Target: a META domain-containing protein from Bacteroidota.

Target sequence: MSCNNDDNNPRSEVKNQIESNVQQGTWRITKFIDSNEDETNHFIGYIFTFQNSGVLSANNGTNNYEGTWSITEGDIDDDSPDDLDFNIYFNLTNDFEDLNDDWDIISQSATKIELMDVSGGNGDEEYLTFEKN

Starting binder sequence: SSEEVRRFVLNLTENITDAKRLVKRLIKRGDFDEAERALRRERARVFALLRVDVRRHRFSRDRQRNRDRYIRRRFNRLQRFLRSHRRRARRQ

Predicted starting complex, target first:
Amino acid sequence: MSCNNDDNNPRSEVKNQIESNVQQGTWRITKFIDSNEDETNHFIGYIFTFQNSGVLSANNGTNNYEGTWSITEGDIDDDSPDDLDFNIYFNLTNDFEDLNDDWDIISQSATKIELMDVSGGNGDEEYLTFEKN
Amino acid sequence: SSEEVRRFVLNLTENITDAKRLVKRLIKRGDFDEAERALRRERARVFALLRVDVRRHRFSRDRQRNRDRYIRRRFNRLQRFLRSHRRRARRQ
């Protein structure tokens, strides 16, 4: 039984799958590591919603923040299967600004998305994980 | 309107992504000097777009700083990517 009707570009298929998965339900941050510091506690209690419009909302009952999300592909001539970016952007000057990045995708599923950023090669890695509620 | 602001933010991300694609394409061809020039031009172009938008929407200083830092972070990351690949090519 075929699981996929769009098989002419495996990267587009993965992109569409991730977009479909994150738009289902709500999500929470379960890991945020910034330069070897675990900052996950800054996001405790926030419920994230990835909307089809590209809006990413976060609400903890007191605060309601809006930013943007998107998944972008590299050049269509690029034969790298991992050239997908998970873009997050909040126009805020609080802890949510630290989520702003073109994140690399380590793994993805219907219930968990693991993101990473390895900038500059000095060992300062950033990790961000969303899990479905 | 909030919709106009949202569209600007999405457009900003798209412009940076286009710059990233252009620079990475030049790196793949081995055109590292052209990649450096393209990166500088694209960075300047995206900051120019921000300046026009700031004048039109009168953003607070904090929001202006946030957008400036976002653009800088994205292009600084692209610059490091370029330099890393250039170093690898020179070792061959």
């Amino acid at each position: 039984m075929s699981c996929n009707n769009d098989d002419n570009n495996p990267r587009s298929e993965v992109k569409n799958q991730i977009e479909s998965n994150v738009q289902q339900g709500t999500w929470r941050i379960t890991k945020f590591i910034d330069s070897n510091e675990d900052e996950t506690n800054h996001f405790i209690g926030y419920i994230f919603t990835f909307q089809n419009s590209g809006v990413l909302s976060a609400n903890n009952g007191t605060n309601n923040y809006e930013g943007t999300w998107s998944i972008t592909e590299g050049d269509i001539d690029d034969d790298s299967p991992d050239d997908l970016d998970f873009n997050i952007y909040f126009n805020l000057t609080n802890d949510f600004e630290d989520l702003n990045d073109d994140w690399d995708i380590i793994s993805q599923s219907a219930t968990k998305i693991e993101l990473m950023d390895v900038s500059g090669g000095n060992g300062d890695e950033e990790y961000l994980t969303f899990e479905k509620n | 309107s909030s919709e106009e602001v949202r569209r600007f933010v999405l457009n900003l991300t798209e412009n940076i992504t286009d710059a990233k694609r252009l620079v990475k394409r030049l790196i793949k061809r081995g055109d590292f000097d052209e990649a450096e020039r393209a990166l500088r031009r694209e960075r300047a172009r995206v900051f120019a777009l921000l300046r026009v938008d700031v004048r039109r929407h009168r953003f607070s200083r904090d929001r202006q700083r946030n957008r400036d830092r976002y653009i800088r972070r994205r292009f600084n990351r692209l610059q490091r990517f370029l330099r890393s690949h250039r170093r690898r090519a020179r070792r061959q």

All structures and outcomes here are computed, not measured in experiments.

## Lys20 and Arg21

Taken together, arginine in place of Lys20 and lysine in place of Arg21 are predicted to disfavor binding. In the binder's first helix, Lys20 forms salt bridges with target Asp85 and Asp102, while Arg21 hydrogen-bonds to the backbone of target Glu73. The mutant keeps both charges yet has no reliable placement, suggesting that side-chain shape matters too. The starting design remains the parent sequence.

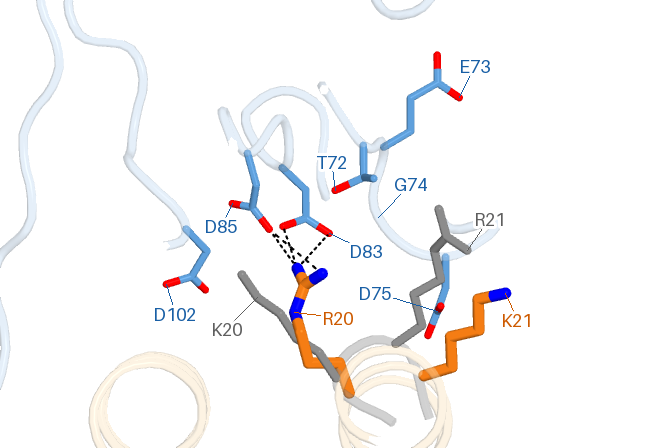
Arginine at 20 and lysine at 21 near target Glu73, Asp85 and Asp102, with old side chains gray, new ones orange and target residues blue. These views use one predicted model apiece and draw its polar contacts as dashes; a bond that most other predictions lack is treated as absent in the text.

## Lys20 and Arg69

With isoleucine in place of Lys20 and aspartate in place of Arg69, predicted affinity falls far below that of the parent sequence. Neither replacement can make the old salt bridges, from Lys20 to target Asp85 and Asp102 and from Arg69 to target Glu97. Either mutation could be responsible.

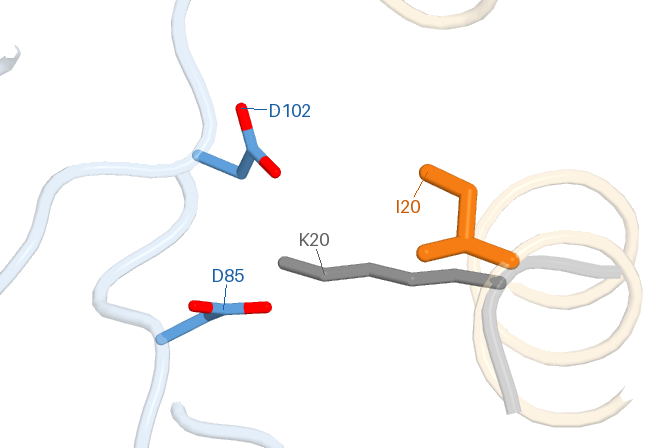
Isoleucine at 20, overlaid on the parent's pose, near target Asp85 and Asp102.

## Arg74 and Arg80

The binder carrying aspartate in place of Arg74 and lysine in place of Arg80 is predicted to underperform the parent sequence. In the third helix, Arg74 pairs with target Asp102, whereas Arg80 only grazes target Ser119. Charge reversal at 74 is the likelier cause, though it is not isolated here.

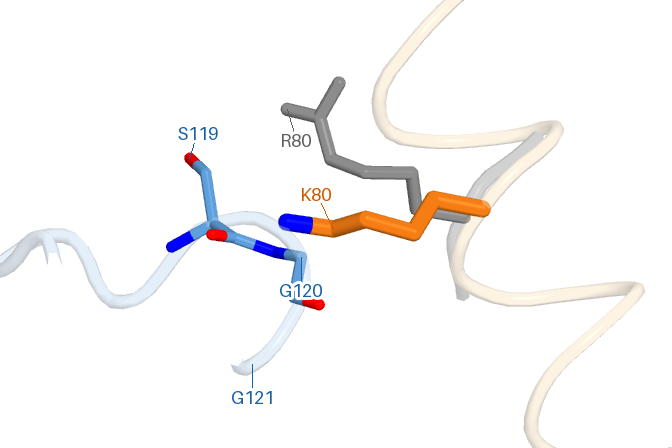
Lysine at 80, overlaid on the parent's pose, near target Ser119 and Gly120.

## Arg21

Leucine in place of Arg21 is expected to render the binder far less potent. Arginine rests against target Gly74 and donates a hydrogen bond to the neighboring Glu73 backbone. Leucine cannot donate one, so a long polar side chain seems important here.

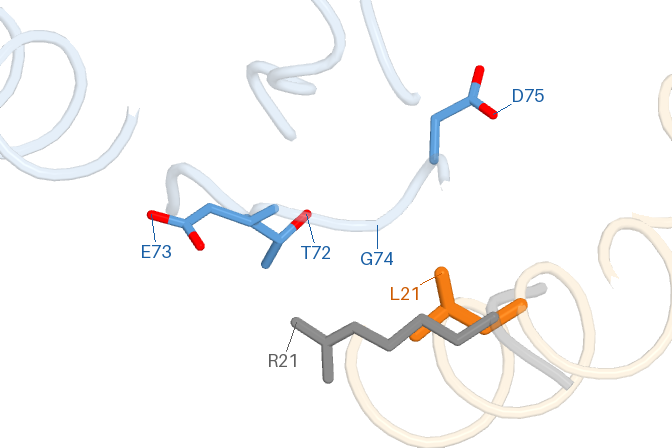
Leucine at 21 near target Glu73, Gly74 and Asp75.

## Arg73

Phenylalanine in place of Arg73 gives a much poorer predicted binder than the parent sequence. Arg73 forms salt bridges with target Asp101 and Glu126, and a nonpolar ring probably leaves this acidic patch short of a polar partner.

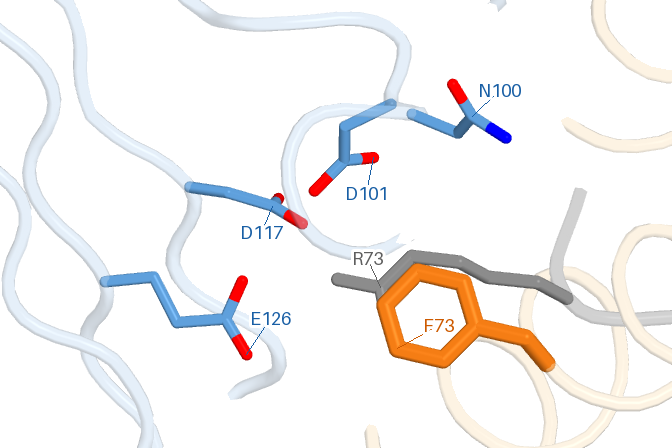
Phenylalanine at 73 near target Asp101, Asp117 and Glu126.

## Leu10

Grafting phenylalanine in place of Leu10 onto the parent sequence loosens its modelled grip. Leucine lies against target Thr68. The rigid ring may be too bulky there, although the mutant's position is too uncertain to show a clash.

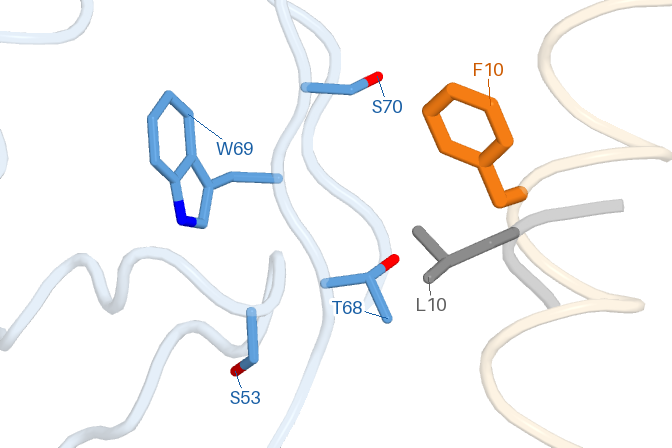
Phenylalanine at 10 near target Ser53 and Thr68.

## Arg67

On its own, asparagine in place of Arg67 is predicted to disfavor binding. Arg67 touches and hydrogen-bonds to target Asn91. Asparagine has less reach, but without a dependable model of this complex the cause stays open.

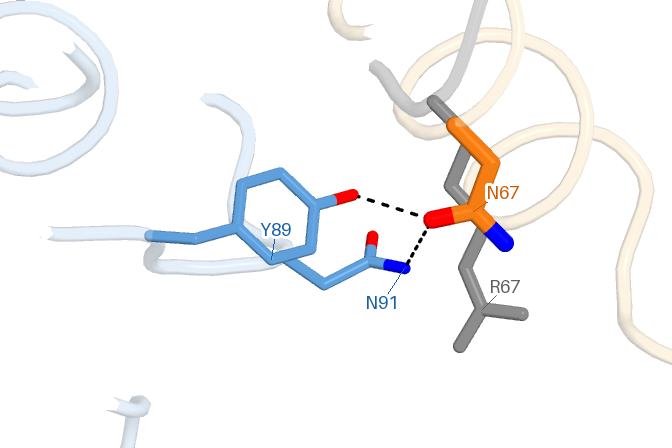
Asparagine at 67 near target Tyr89 and Asn91.

## Asp62 and Arg77

With alanine in place of Asp62 and tyrosine in place of Arg77, computed affinity drops sharply. Asp62 hardly meets target Thr93, while Arg77 bridges target Asp101, Asp102 and Asp117. Taking a positive charge from that cluster is the more plausible cause, though both mutations may contribute.

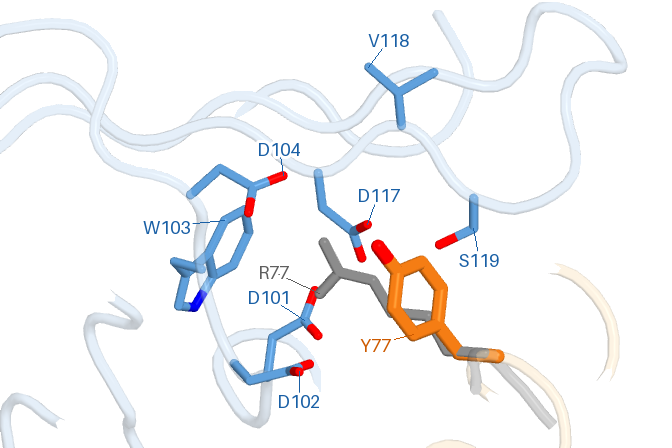
Tyrosine at 77, overlaid on the parent's pose, near target Asp101, Asp102 and Asp117.

## Arg74

The binder carrying tryptophan in place of Arg74 falls far short of the parent sequence in predicted binding. Arg74 both leans on target Asp102 and forms a salt bridge with it. Tryptophan's broad, uncharged surface is apparently no substitute.

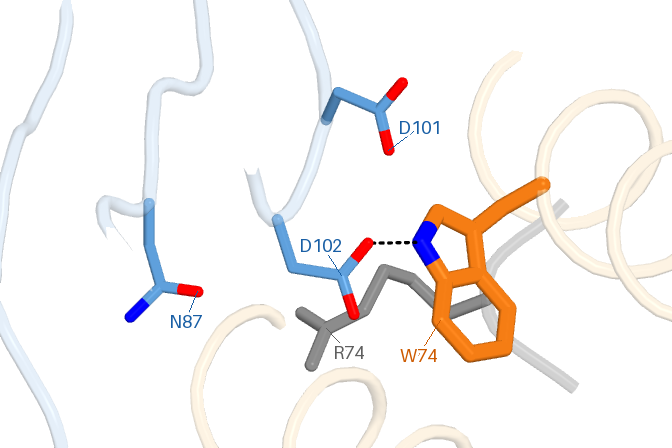
Tryptophan at 74 near target Asn87, Asp101 and Asp102.

## Lys20 and Lys24

Glutamate in place of Lys20 and arginine in place of Lys24 are expected to make the binder much less potent. Lys24 only brushes target Asp83, and its replacement keeps the charge. Glutamate at 20, however, would face target Asp85 and Asp102, probably turning attraction into repulsion.

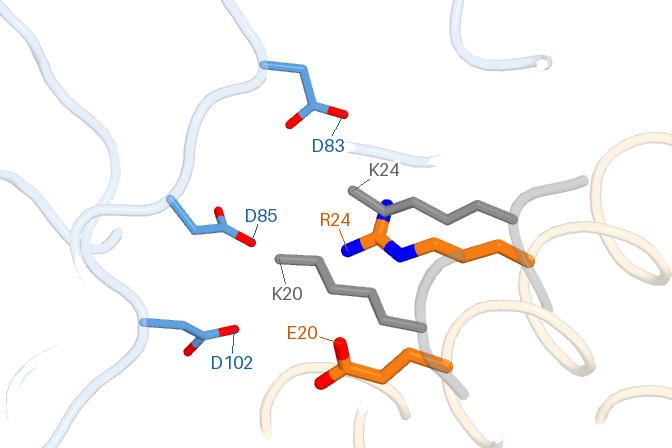
Glutamate at 20 and arginine at 24 near target Asp83, Asp85 and Asp102.

## Arg77 and Arg80

Lysine in place of Arg77 and alanine in place of Arg80 give a far better predicted binder than the parent sequence. Lys77 keeps the salt bridges to target Asp101, Asp102 and Asp117 and adds a hydrogen bond to the Asp102 backbone. Ala80 settles against target Gly120, where arginine only skimmed Ser119.

The smaller side chains may let the helix sit more snugly, but the credit cannot be divided. Both mutations enter the parent sequence.

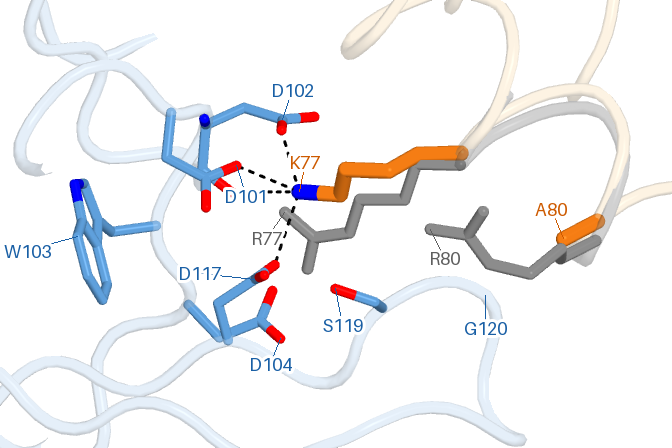
Lysine at 77 and alanine at 80 near target Asp101, Asp102, Asp117 and Gly120.

## Arg69 and Tyr70

Putting histidine in place of Arg69 and phenylalanine in place of Tyr70 greatly loosens the new parent sequence's modelled grip. His69 loses the salt bridge to target Glu97 and finds no lasting partner. Phe70 still meets target Tyr89 but no longer Asn100.

Binder Arg63, Asn66 and Arg67 also each lose a hydrogen bond to target Asn91. New bonds from binder Arg6 and Arg74 to the target backbone apparently do not compensate.

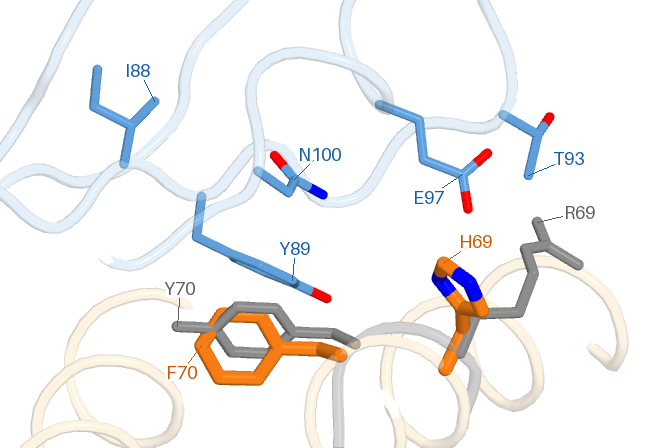
Histidine at 69 and phenylalanine at 70 near target Tyr89, Glu97 and Asn100.

## Val9

Taken on its own, methionine in place of Val9 is predicted to favor binding. Valine touches target Thr68 and Tyr89, and methionine only Tyr89. Elsewhere, binder Arg6 gains packing against target Glu66 and Thr68, and binder Arg74 gains a hydrogen bond to target Asn87. Binder Asp62 and Arg67 lose contact with target Thr93 and Asn91, respectively.

Methionine's own contacts do not explain the gain, which may reflect a shift across the interface. The mutation joins the parent sequence.

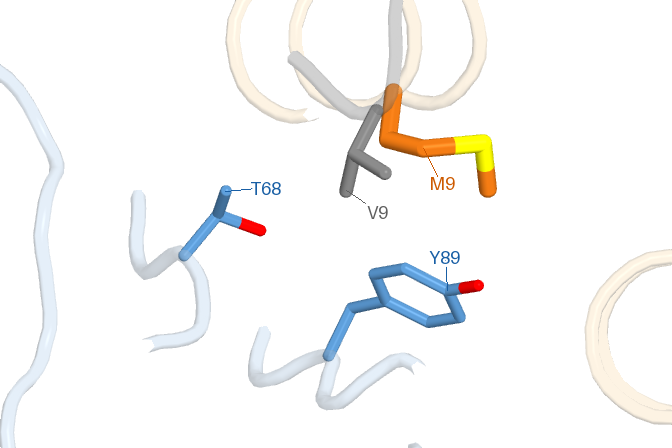
Methionine at 9 near target Thr68 and Tyr89.

## Arg74 revisited

With aspartate in place of Arg74, predicted affinity falls steeply relative to the parent sequence. Arg74 now engages target Asn87 as well as Asp102, which aspartate would likely repel. Alongside the tryptophan mutant, this single mutation suggests that a long, positive side chain belongs here.

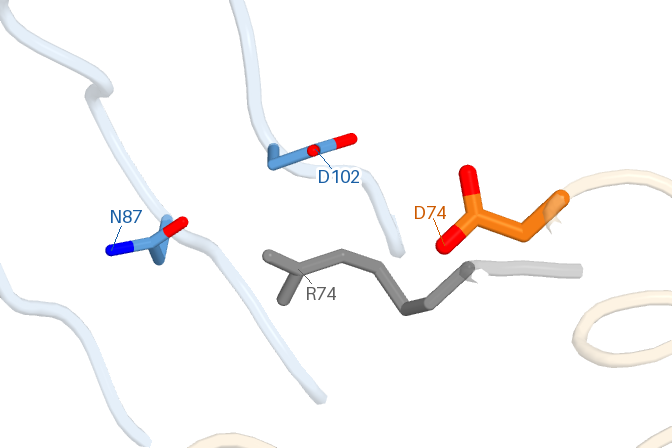
Aspartate at 74 near target Asn87 and Asp102.

## Arg63 and Tyr70

The binder carrying tyrosine in place of Arg63 and valine in place of Tyr70 is predicted to trail the parent sequence by a wide margin. Arg63 hydrogen-bonds with target Asn91, and Tyr70 rests on target Tyr89. A ring may fit poorly at 63, or valine may be too short at 70, but no trustworthy complex emerges to settle this.

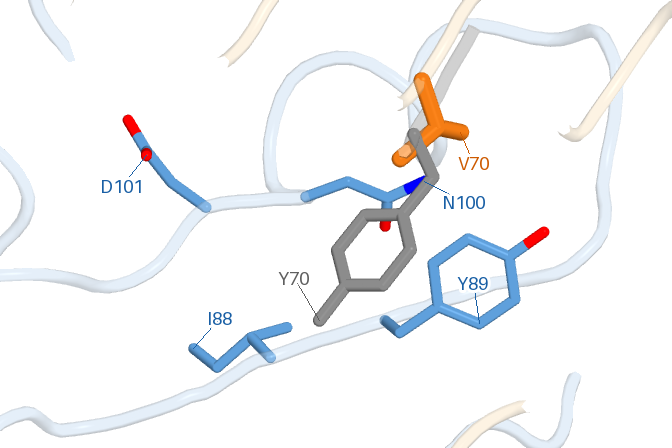
Valine at 70 near target Tyr89 and Asn100.

## Leu10 and Arg73

Glutamine in place of Leu10 and histidine in place of Arg73 are expected to leave the binder about equally potent. Gln10 stays against target Thr68 and trades contact with Gly54 for a hydrogen bond to the Ser53 backbone. His73 replaces salt bridges to target Asp101, Asp117 and Glu126 with a hydrogen bond to Asp101.

Unlike phenylalanine, histidine may be polar enough for position 73, or a gain at 10 may mask a loss. Neither mutation is kept.

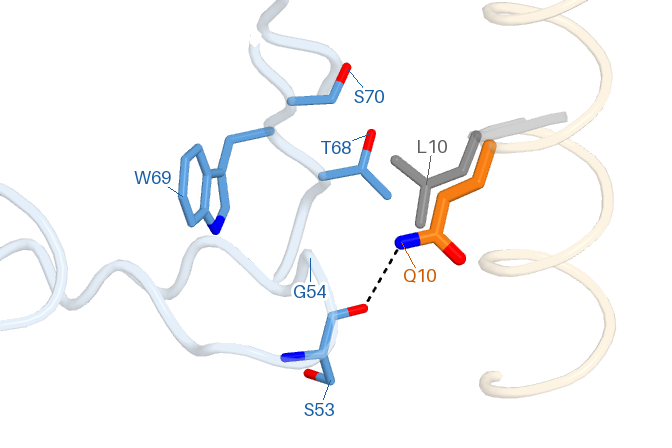
Glutamine at 10 near target Ser53, Gly54 and Thr68.

## Thr17 and Lys24

Tyrosine in place of Thr17 and arginine in place of Lys24 make a poorer predicted binder than the parent sequence. Tyr17 extends threonine's contact with target Thr72 to Glu73 and Gly74, hydrogen-bonding to the Gly74 backbone. Arg24 pairs with target Asp83, where lysine had no stable partner.

These additions may be outweighed elsewhere: binder Arg6 loses its packing against target Glu66, and binder Lys28 its salt bridge to target Asp78.

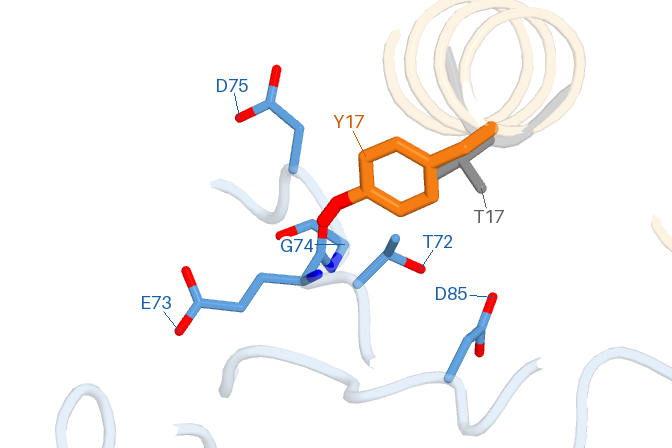
Tyrosine at 17 near target Thr72, Glu73 and Gly74.

## Arg63

Grafting phenylalanine in place of Arg63 onto the parent sequence severely weakens its modelled grip. Arg63 holds target Asn91 through both backbone and side chain. Phenylalanine cannot supply the side-chain hydrogen bond, and its ring may fit this target loop poorly.

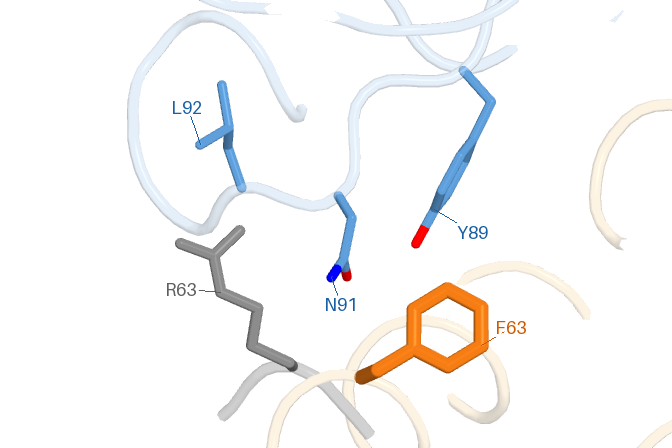
Phenylalanine at 63 near target Tyr89, Asn91 and Leu92.

## Arg63 and Asn66

Taken together, glutamine in place of Arg63 and valine in place of Asn66 are predicted to disfavor binding. Gln63 still touches target Asn91 but loses its hydrogen bonds. Val66 lies against target Tyr89, Asn91, Thr93 and Glu97, but lacks asparagine's hydrogen bonds to Tyr89, Asn91 and the backbone of Phe90 and Leu92.

Packing seems a poor replacement for this polar network, although contacts also shift elsewhere. The parent sequence stays unchanged.

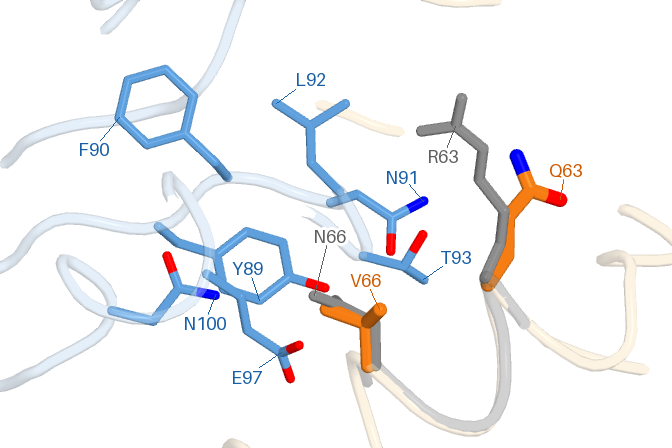
Glutamine at 63 and valine at 66 near target Tyr89, Asn91, Thr93 and Glu97.

## What the predictions favor

The best design carries methionine in place of Val9, lysine in place of Arg77 and alanine in place of Arg80. It is predicted to bind far better than the starting design.

Final binder sequence: SSEEVRRFMLNLTENITDAKRLVKRLIKRGDFDEAERALRRERARVFALLRVDVRRHRFSRDRQRNRDRYIRRRFNKLQAFLRSHRRRARRQ

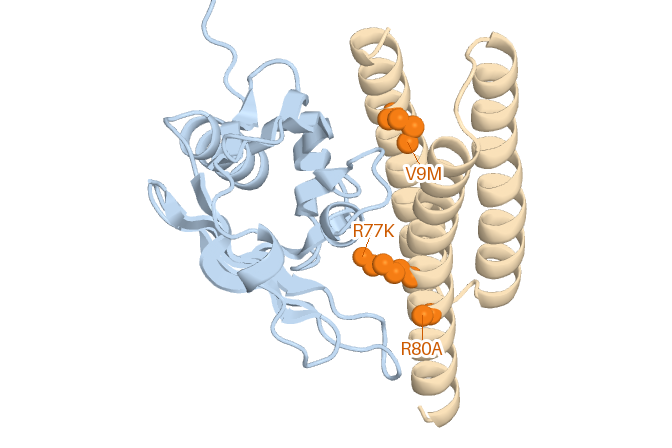
The final complex, with the target pale blue, the binder pale orange and the side chains that differ from the start as orange spheres.

The predictions favor a binder whose first and third helices present positive side chains to the target's acids. Binder Lys20 faces Asp85 and Asp102, Arg69 faces Glu97, Arg74 faces Asp102, and Lys77 faces Asp101, Asp102 and Asp117. Single mutations most clearly support arginine at binder positions 21, 63, 73 and 74, although histidine at 73 is tolerated alongside glutamine at 10.

Around target Tyr89 and Asn91, the models favor hydrogen bonds from binder Arg63 and Asn66, with packing from Met9 and Tyr70. Near target Gly120, they favor a small alanine at 80 when paired with lysine at 77.

The predictions argue against acidic residues facing the target's aspartates, leucine at 21, asparagine at 67, phenylalanine at 10, 63 or 73, and tryptophan at 74. They also discourage adding local contacts at the expense of established salt bridges and hydrogen bonds.